User: How can a nanobody grip a helical surface where leucines and aromatic rings lie among charged and polar side chains? The target is a type III secretion protein from Pseudomonas.

Target sequence: MHSRGQSYARSGQERRGLTYLLMAYRICPDDIHILRSLIALFTQSGDGRRALNALDYLIGLEGEHPCHALLRSRALWVSGDHAGARECFSRHLLGPAPPRTSNP

Starting nanobody: QVQLQESGGGLVQAGGSLRLSCAASGTDEDIDYMGWYRQAPGKERELVAGIIKNKGRFYADSVKSRFTISRDNAKNTVYLQMNSLKPEDTAVYYCAAGLDIFAGPKYWGQGTQVTVSS

Modelled complex:
């Protein structure tokens, strides 16, 4: 009962969290912390399309950031683009290019 | 049904400036998002700048500090001021609009060519 009740409460908190974040977004549409939370919730709920669109907006606000590859990989996976997701994940594991590597 | 009409494209020398305009017509819907995308030959269409209502402005890294987006919500018109233009900015620029940024662009203009010569 406790784990089932916790699961239900978390699911309800997630819906309230999404509603709250969407309200906060409407007030403050350029807050990067709100957007990161929205991307996570869209991905967690399986809505990869909205997660990808939100990520493009986030990148447009803060510029390129190392964590963006991981966020994109997760969003692509839940969208069904598993090949694209694996490619993005491989880039995340490799990180930024080594200083002297400009070829292969 | 929303229609978008771009204007202001053209040929300009590197370091020069252009101002793009995009007017939305047929607007029975609340348009929350308007923005500019560009596509160079052989490349994917990419975000340049966007504006949510008249507050949430965002830009691609390659154009930050050089481009400024603005919007007249009463006229459903968005503007892109492009300064310090580089040859790399050469592309067809497309206006886009949507009901919200998370759903993505719903309406697209036909595009206006911007060519930046060295």
């Amino acid at each position: 009962m406790h784990s089932r009740g916790q699961s239900y409460a978390r699911s309800g908190q997630e819906r309230r969290g999404l509603t709250y974040l969407l309200m906060a977004y409407r007030i403050c549409p350029d807050d990067i912390h709100i957007l990161r939370s929205l991307i996570a919730l869209f991905t967690q709920s399986g809505d990869g399309r909205r997660a990808l669109n939100a990520l493009d907006y986030l990148i447009g606000l803060e510029g390129e950031h190392p964590c963006h590859a991981l966020l994109r990989s997760r969003a692509l996976w839940v969208s069904g683009d598993h090949a694209g997701a694996r490619e993005c994940f491989s880039r995340h594991l490799l990180g930024p290019a080594p200083p002297r590597t400009s070829n292969p | 049904q929303v229609q978008l009409q771009e204007s202001g494209g053209g040929l300009v020398q590197a370091g020069g400036s252009l101002r793009l305009s995009c007017a939305a017509s047929g607007t029975d819907e609340d348009i929350d998002y308007m923005g500019w995308y560009r596509q160079a030959p052989g490349k994917e269409r990419e975000l340049v700048a966007g504006i949510i209502k008249n507050k949430g402005r965002f830009y691609a890294d390659s154009v930050k500090s050089r481009f400024t987006i603005s919007r007249d919500n009463a006229k459903n018109t968005v503007y892109l001021q492009m300064n310090s233009l580089k040859p790399e900015d050469t592309a067809v620029y497309y206006c886009a609009a949507g009901l919200d940024i998370f759903a993505g662009p719903k309406y697209w203009g036909q595009g206006t060519q911007v060519t930046v010569s060295s």

Reply: It has to cover the greasy patches without leaving polar groups buried and unpaired. Initially, CDR3 meets target residues including Tyr25, Leu35 and Phe42, while CDR2 lies against the target's Tyr57. Numbering is sequential along each chain, not an antibody scheme. All structures and outcomes here are model predictions, plausible but unverified by experiment.

User: What does glycine in place of Ala103, in CDR3, do?

Reply: The calculation disfavors it. Alanine makes a backbone hydrogen bond to the target's Arg49, whereas the glycine variant has no reliable pose. Extra loop flexibility may be responsible.

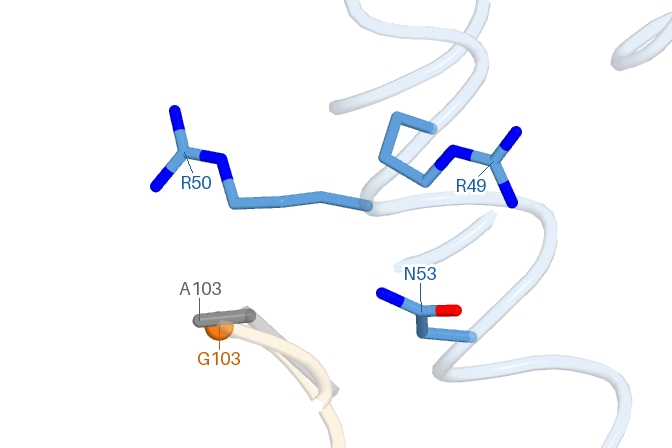
Glycine in place of Ala103 near target Arg49, Arg50 and Asn53, with the old side chain gray, the new one orange and target residues blue. Only one of the repeated predictions is pictured each time, with dashes for its possible hydrogen bonds; some don't hold up in repeat predictions, and the text doesn't count them.

User: And isoleucine in place of Ala103?

Reply: The modelled interaction is essentially unchanged. Isoleucine rests against the target's Arg50 and makes its backbone hydrogen bond to Asn53 instead of Arg49. The parent sequence, meaning the best design so far, keeps alanine.

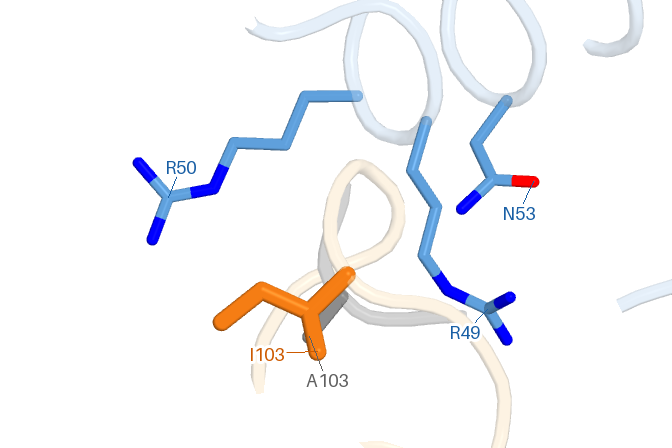
Isoleucine in place of Ala103, beside target Arg49, Arg50 and Asn53.

User: What about proline in place of Ile101, also in CDR3?

Reply: This swap outperforms the parent in silico and is kept. Isoleucine lay against the target's Tyr57. The pose now shifts, and proline meets Leu22, Tyr25 and Arg26, with a backbone hydrogen bond to Arg50. The binder's Lys55 gains a salt bridge to the target's Asp30, although binder Phe102 loses some packing. The rigid ring may hold the loop in a shape suited to this placement.

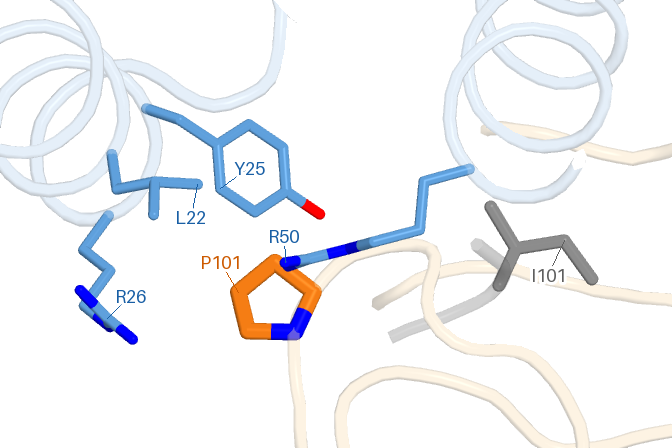
Proline in place of Ile101, with target Leu22, Tyr25, Arg26 and Arg50, and the old binder laid onto the new pose.

User: How does lysine in place of Phe58, in CDR2, fare?

Reply: The modelled interaction gets stronger, and lysine joins the parent sequence. In the shifted pose, phenylalanine sat against the target's Asp56, a poor partner for a greasy ring. Lysine forms a salt bridge there, which probably explains the gain. Binder Phe102 also recovers contact with the target's Arg50.

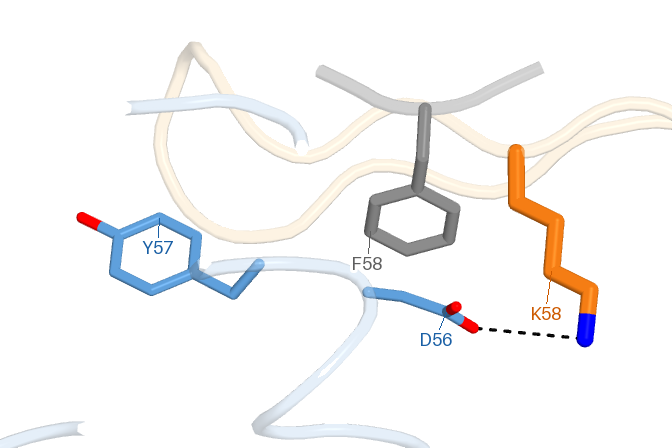
Lysine in place of Phe58, beside target Asp56 and Tyr57.

User: Suppose the next step puts valine in place of Ala103.

Reply: It underperforms badly in silico. Alanine hydrogen-bonds to the target's Arg49 through its backbone and touches Arg50, but with valine no dependable pose emerges. Isoleucine was tolerated in an earlier parent, so size alone does not explain this.

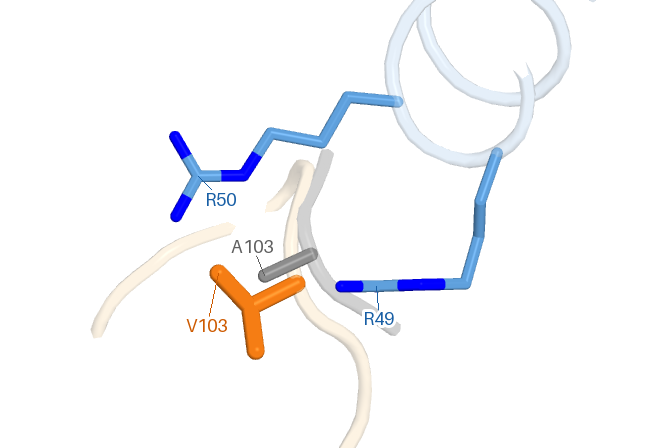
Valine in place of Ala103, near target Arg49 and Arg50.

User: What happens in CDR1 with asparagine in place of Asp32?

Reply: The modelled interaction gets much weaker. Aspartate hydrogen-bonds to the target's Tyr25, while asparagine finds no steady partner. The pose shifts, and binder Lys53 leaves target Tyr25 and Tyr57. A charged carboxylate probably accepts the tyrosine's hydrogen bond better than a neutral amide does.

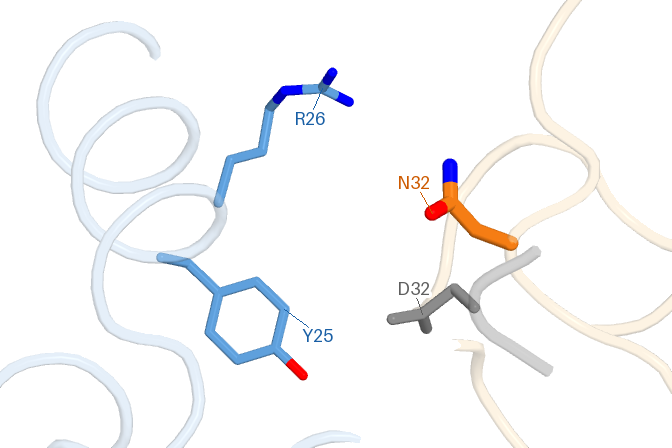
Asparagine in place of Asp32, with target Tyr25 and Arg26.

User: And valine in place of Ile52, in CDR2?

Reply: The calculation shows no real preference, so isoleucine stays. It touches the target's Asn53 and Tyr57, and the shorter valine retains only Tyr57, suggesting that the ring contact matters more.

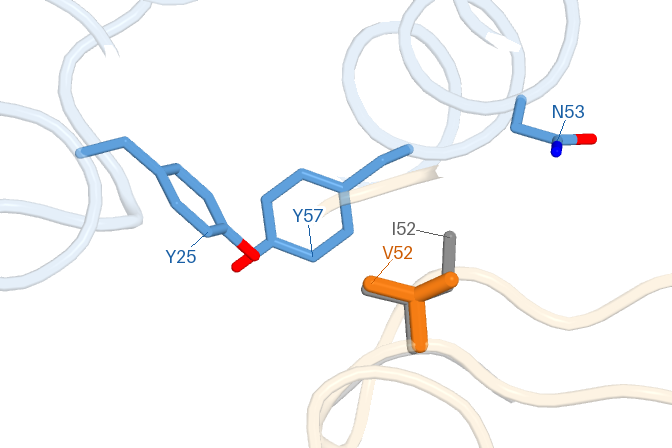
Valine in place of Ile52, among target Tyr25, Asn53 and Tyr57.

User: What comes of tyrosine in place of Asp100, in CDR3?

Reply: It is disfavored by the calculation. Aspartate only grazes the target's Arg50, while tyrosine lies against it. The added contact may not repay the loss of a negative charge near arginine.

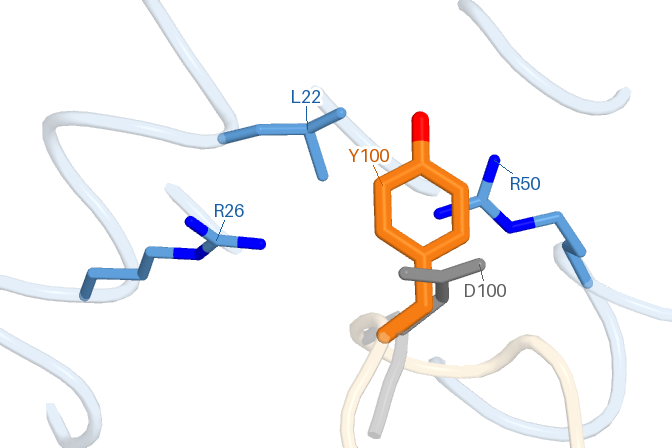
Tyrosine in place of Asp100, near target Leu22, Arg26 and Arg50.

User: How about tyrosine in place of Ile52?

Reply: This falls far below the parent in silico. Tyrosine still touches the target's Tyr57 but loses Asn53, and the pose moves. Binder Asp32 loses its hydrogen bond to target Tyr25, and binder Lys53 leaves both target tyrosines. The ring seems too bulky for a space that accepts isoleucine or valine.

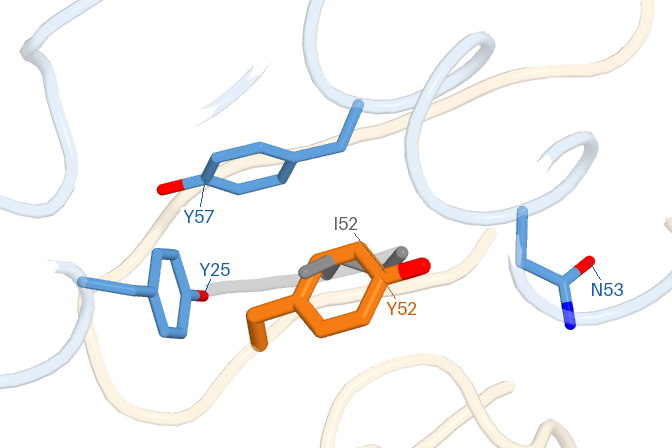
Tyrosine in place of Ile52, with target Tyr25, Asn53 and Tyr57.

User: What does leucine in place of Phe102 do in CDR3?

Reply: The calculation strongly disfavors it. Phenylalanine nestles among the target's Tyr25, Leu35, Phe42, Arg50, Asn53, Ala54 and Tyr57. Leucine keeps the backbone hydrogen bond to Asn53 but packs only against Tyr25, Phe42 and Ala54, and binder Asp32 again loses its hydrogen bond. Being hydrophobic is apparently not enough, as this pocket seems to need a broad ring to fill it.

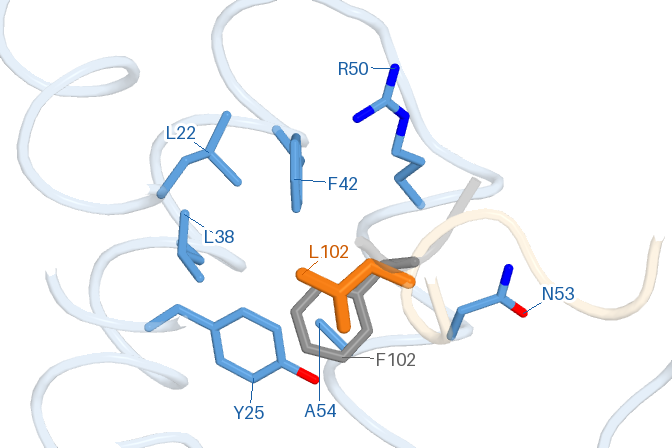
Leucine in place of Phe102, with target residues including Tyr25, Phe42, Asn53 and Ala54.

User: And lysine in place of Ala103?

Reply: A much weaker modelled interaction results. Lysine retains alanine's contacts with the target's Arg49 and Arg50, yet the pose shifts, and binder Asp32 trades its hydrogen bond to target Tyr25 for a salt bridge with Arg26. Repulsion from Arg49 and Arg50 could contribute, though that cannot account for the glycine and valine results.

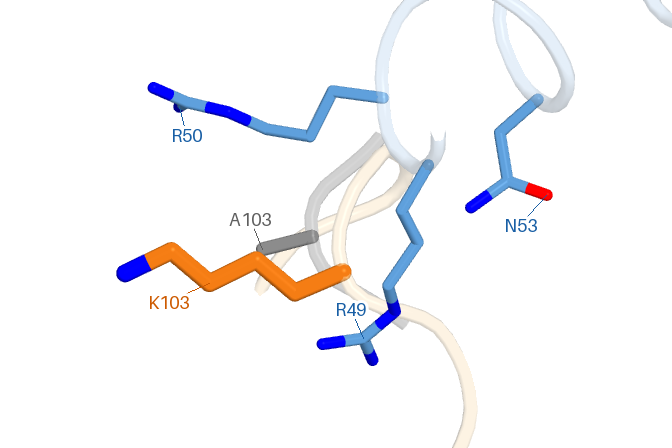
Lysine in place of Ala103, beside target Arg49, Arg50 and Asn53.

User: What about tryptophan in place of Lys53, in CDR2?

Reply: It underperforms in silico, so lysine stays. Lysine lies along the target's Tyr25 and Tyr57, whereas tryptophan meets Arg26 in a shifted pose. Binder Asp32 and Pro101 both lose contacts with target Tyr25, suggesting that the large ring disturbs the fit around it.

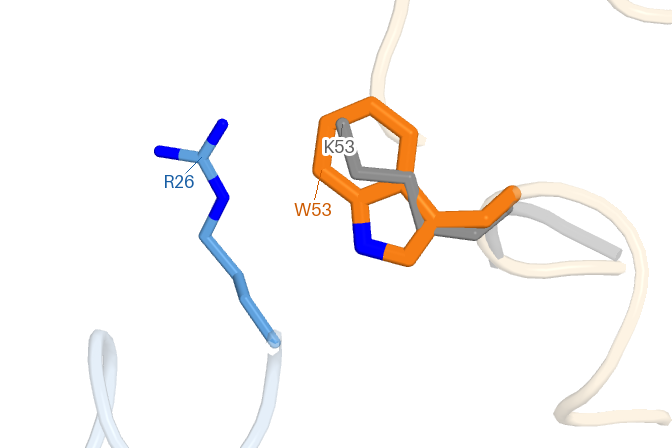
Tryptophan in place of Lys53, with target Arg26, and the old binder laid onto the new pose.

User: How does glutamate in place of Tyr33, in CDR1, turn out?

Reply: The calculation favors it, and it enters the parent sequence. Tyrosine had no lasting contact, but glutamate hydrogen-bonds to the target's Asn53 and Tyr57 and packs against the latter. Their amide and hydroxyl groups are good donors for a carboxylate, a likely source of the gain. CDR2 also resettles: Ile51 and Lys55 gain backbone hydrogen bonds to target Tyr57 and Asp30 respectively, while binder Lys53 leaves the tyrosines.

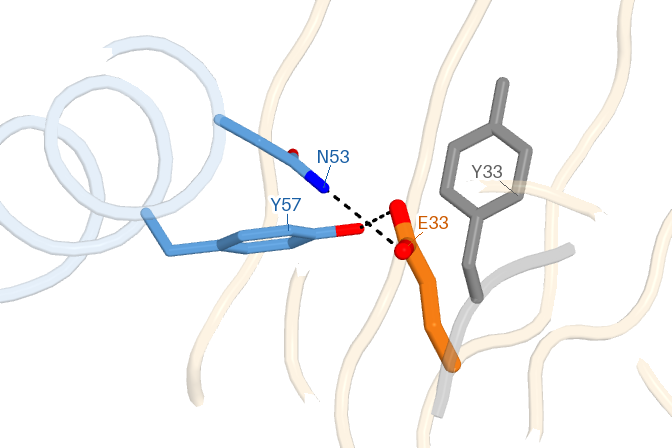
Glutamate in place of Tyr33, beside target Asn53 and Tyr57.

User: What follows from serine in place of Phe102?

Reply: The design underperforms severely in silico. Phenylalanine fills the pocket lined by the target's Tyr25, Leu35, Phe42 and Tyr57, and with serine the model finds no convincing pose. A small polar side chain presumably leaves that space empty.

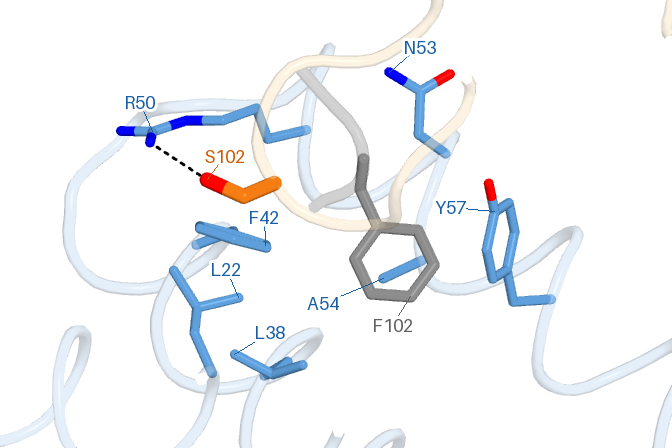
Serine in place of Phe102, with target residues including Phe42, Asn53, Ala54 and Tyr57.

User: And lysine in place of Gly50, in CDR2?

Reply: The modelled interaction weakens. Glycine just brushes the target's Tyr57, and lysine scarcely reaches Asn53. Meanwhile, binder Glu33 loses its contacts with both, despite gains by binder Lys53 and Lys55. The long, positive side chain may crowd the glutamate or draw it away.

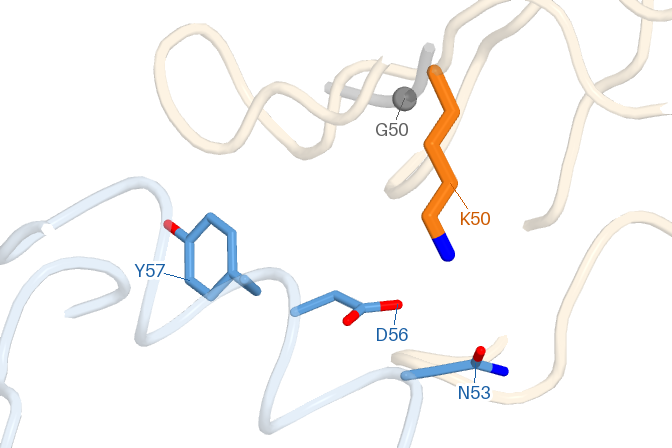
Lysine in place of Gly50, near target Asn53, Asp56 and Tyr57.

User: What about valine in place of Ile51, next door?

Reply: It performs about level with the parent in silico and is not adopted. Both residues hydrogen-bond to the target's Tyr57 through the backbone, which is probably why trimming the side chain matters little.

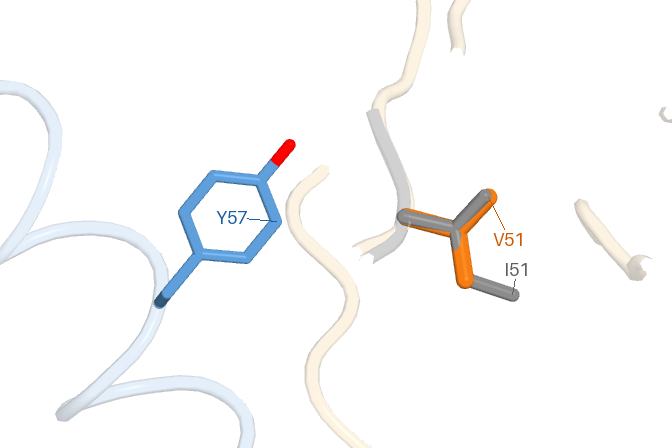
Valine in place of Ile51, beside target Tyr57.

User: Which design comes out best overall?

Reply: The one carrying proline in place of Ile101, lysine in place of Phe58 and glutamate in place of Tyr33. It far outperforms the start in silico, and its interface is predicted with confidence.

Final nanobody: QVQLQESGGGLVQAGGSLRLSCAASGTDEDIDEMGWYRQAPGKERELVAGIIKNKGRKYADSVKSRFTISRDNAKNTVYLQMNSLKPEDTAVYYCAAGLDPFAGPKYWGQGTQVTVSS

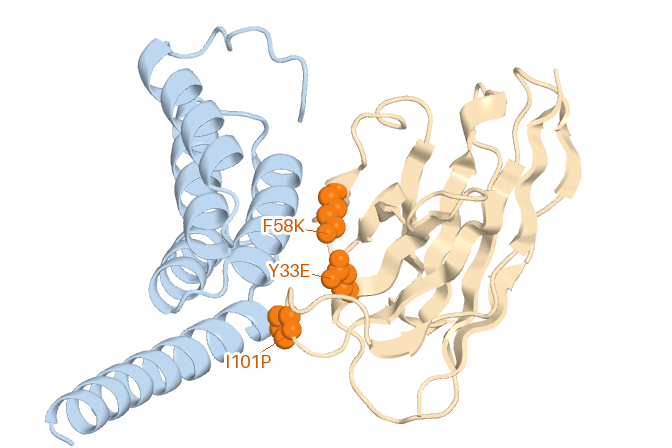
The whole final complex, with the target pale blue, the binder pale orange and side chains that differ from the start as orange spheres.

User: So what does this target want from a binder?

Reply: The predictions favor an aromatic anchor surrounded by well-matched polar groups. Binder Phe102 fills the hydrophobic pocket, and Pro101 sits beside it against target Leu22, Tyr25 and Arg26. Carboxylates at binder positions 32 and 33 pair with the target's Tyr25, Asn53 and Tyr57. Position 52 suits a branched aliphatic side chain against Tyr57. Lysine is preferred to phenylalanine at 58, near the target's Asp56, although the final model shows packing there and a hydrogen bond to Asn53 instead of the earlier salt bridge.

On the binder, the predictions argue against shrinking Phe102, neutralizing Asp32, placing large rings at 52, 53 or 100, or putting lysine at 50. Alanine is the safe choice at 103, where glycine, valine and lysine are disfavored. Several disfavored swaps add contacts while breaking the hydrogen bonds of Asp32 or Glu33, so the predictions favor protecting those bonds over simply touching more of the target.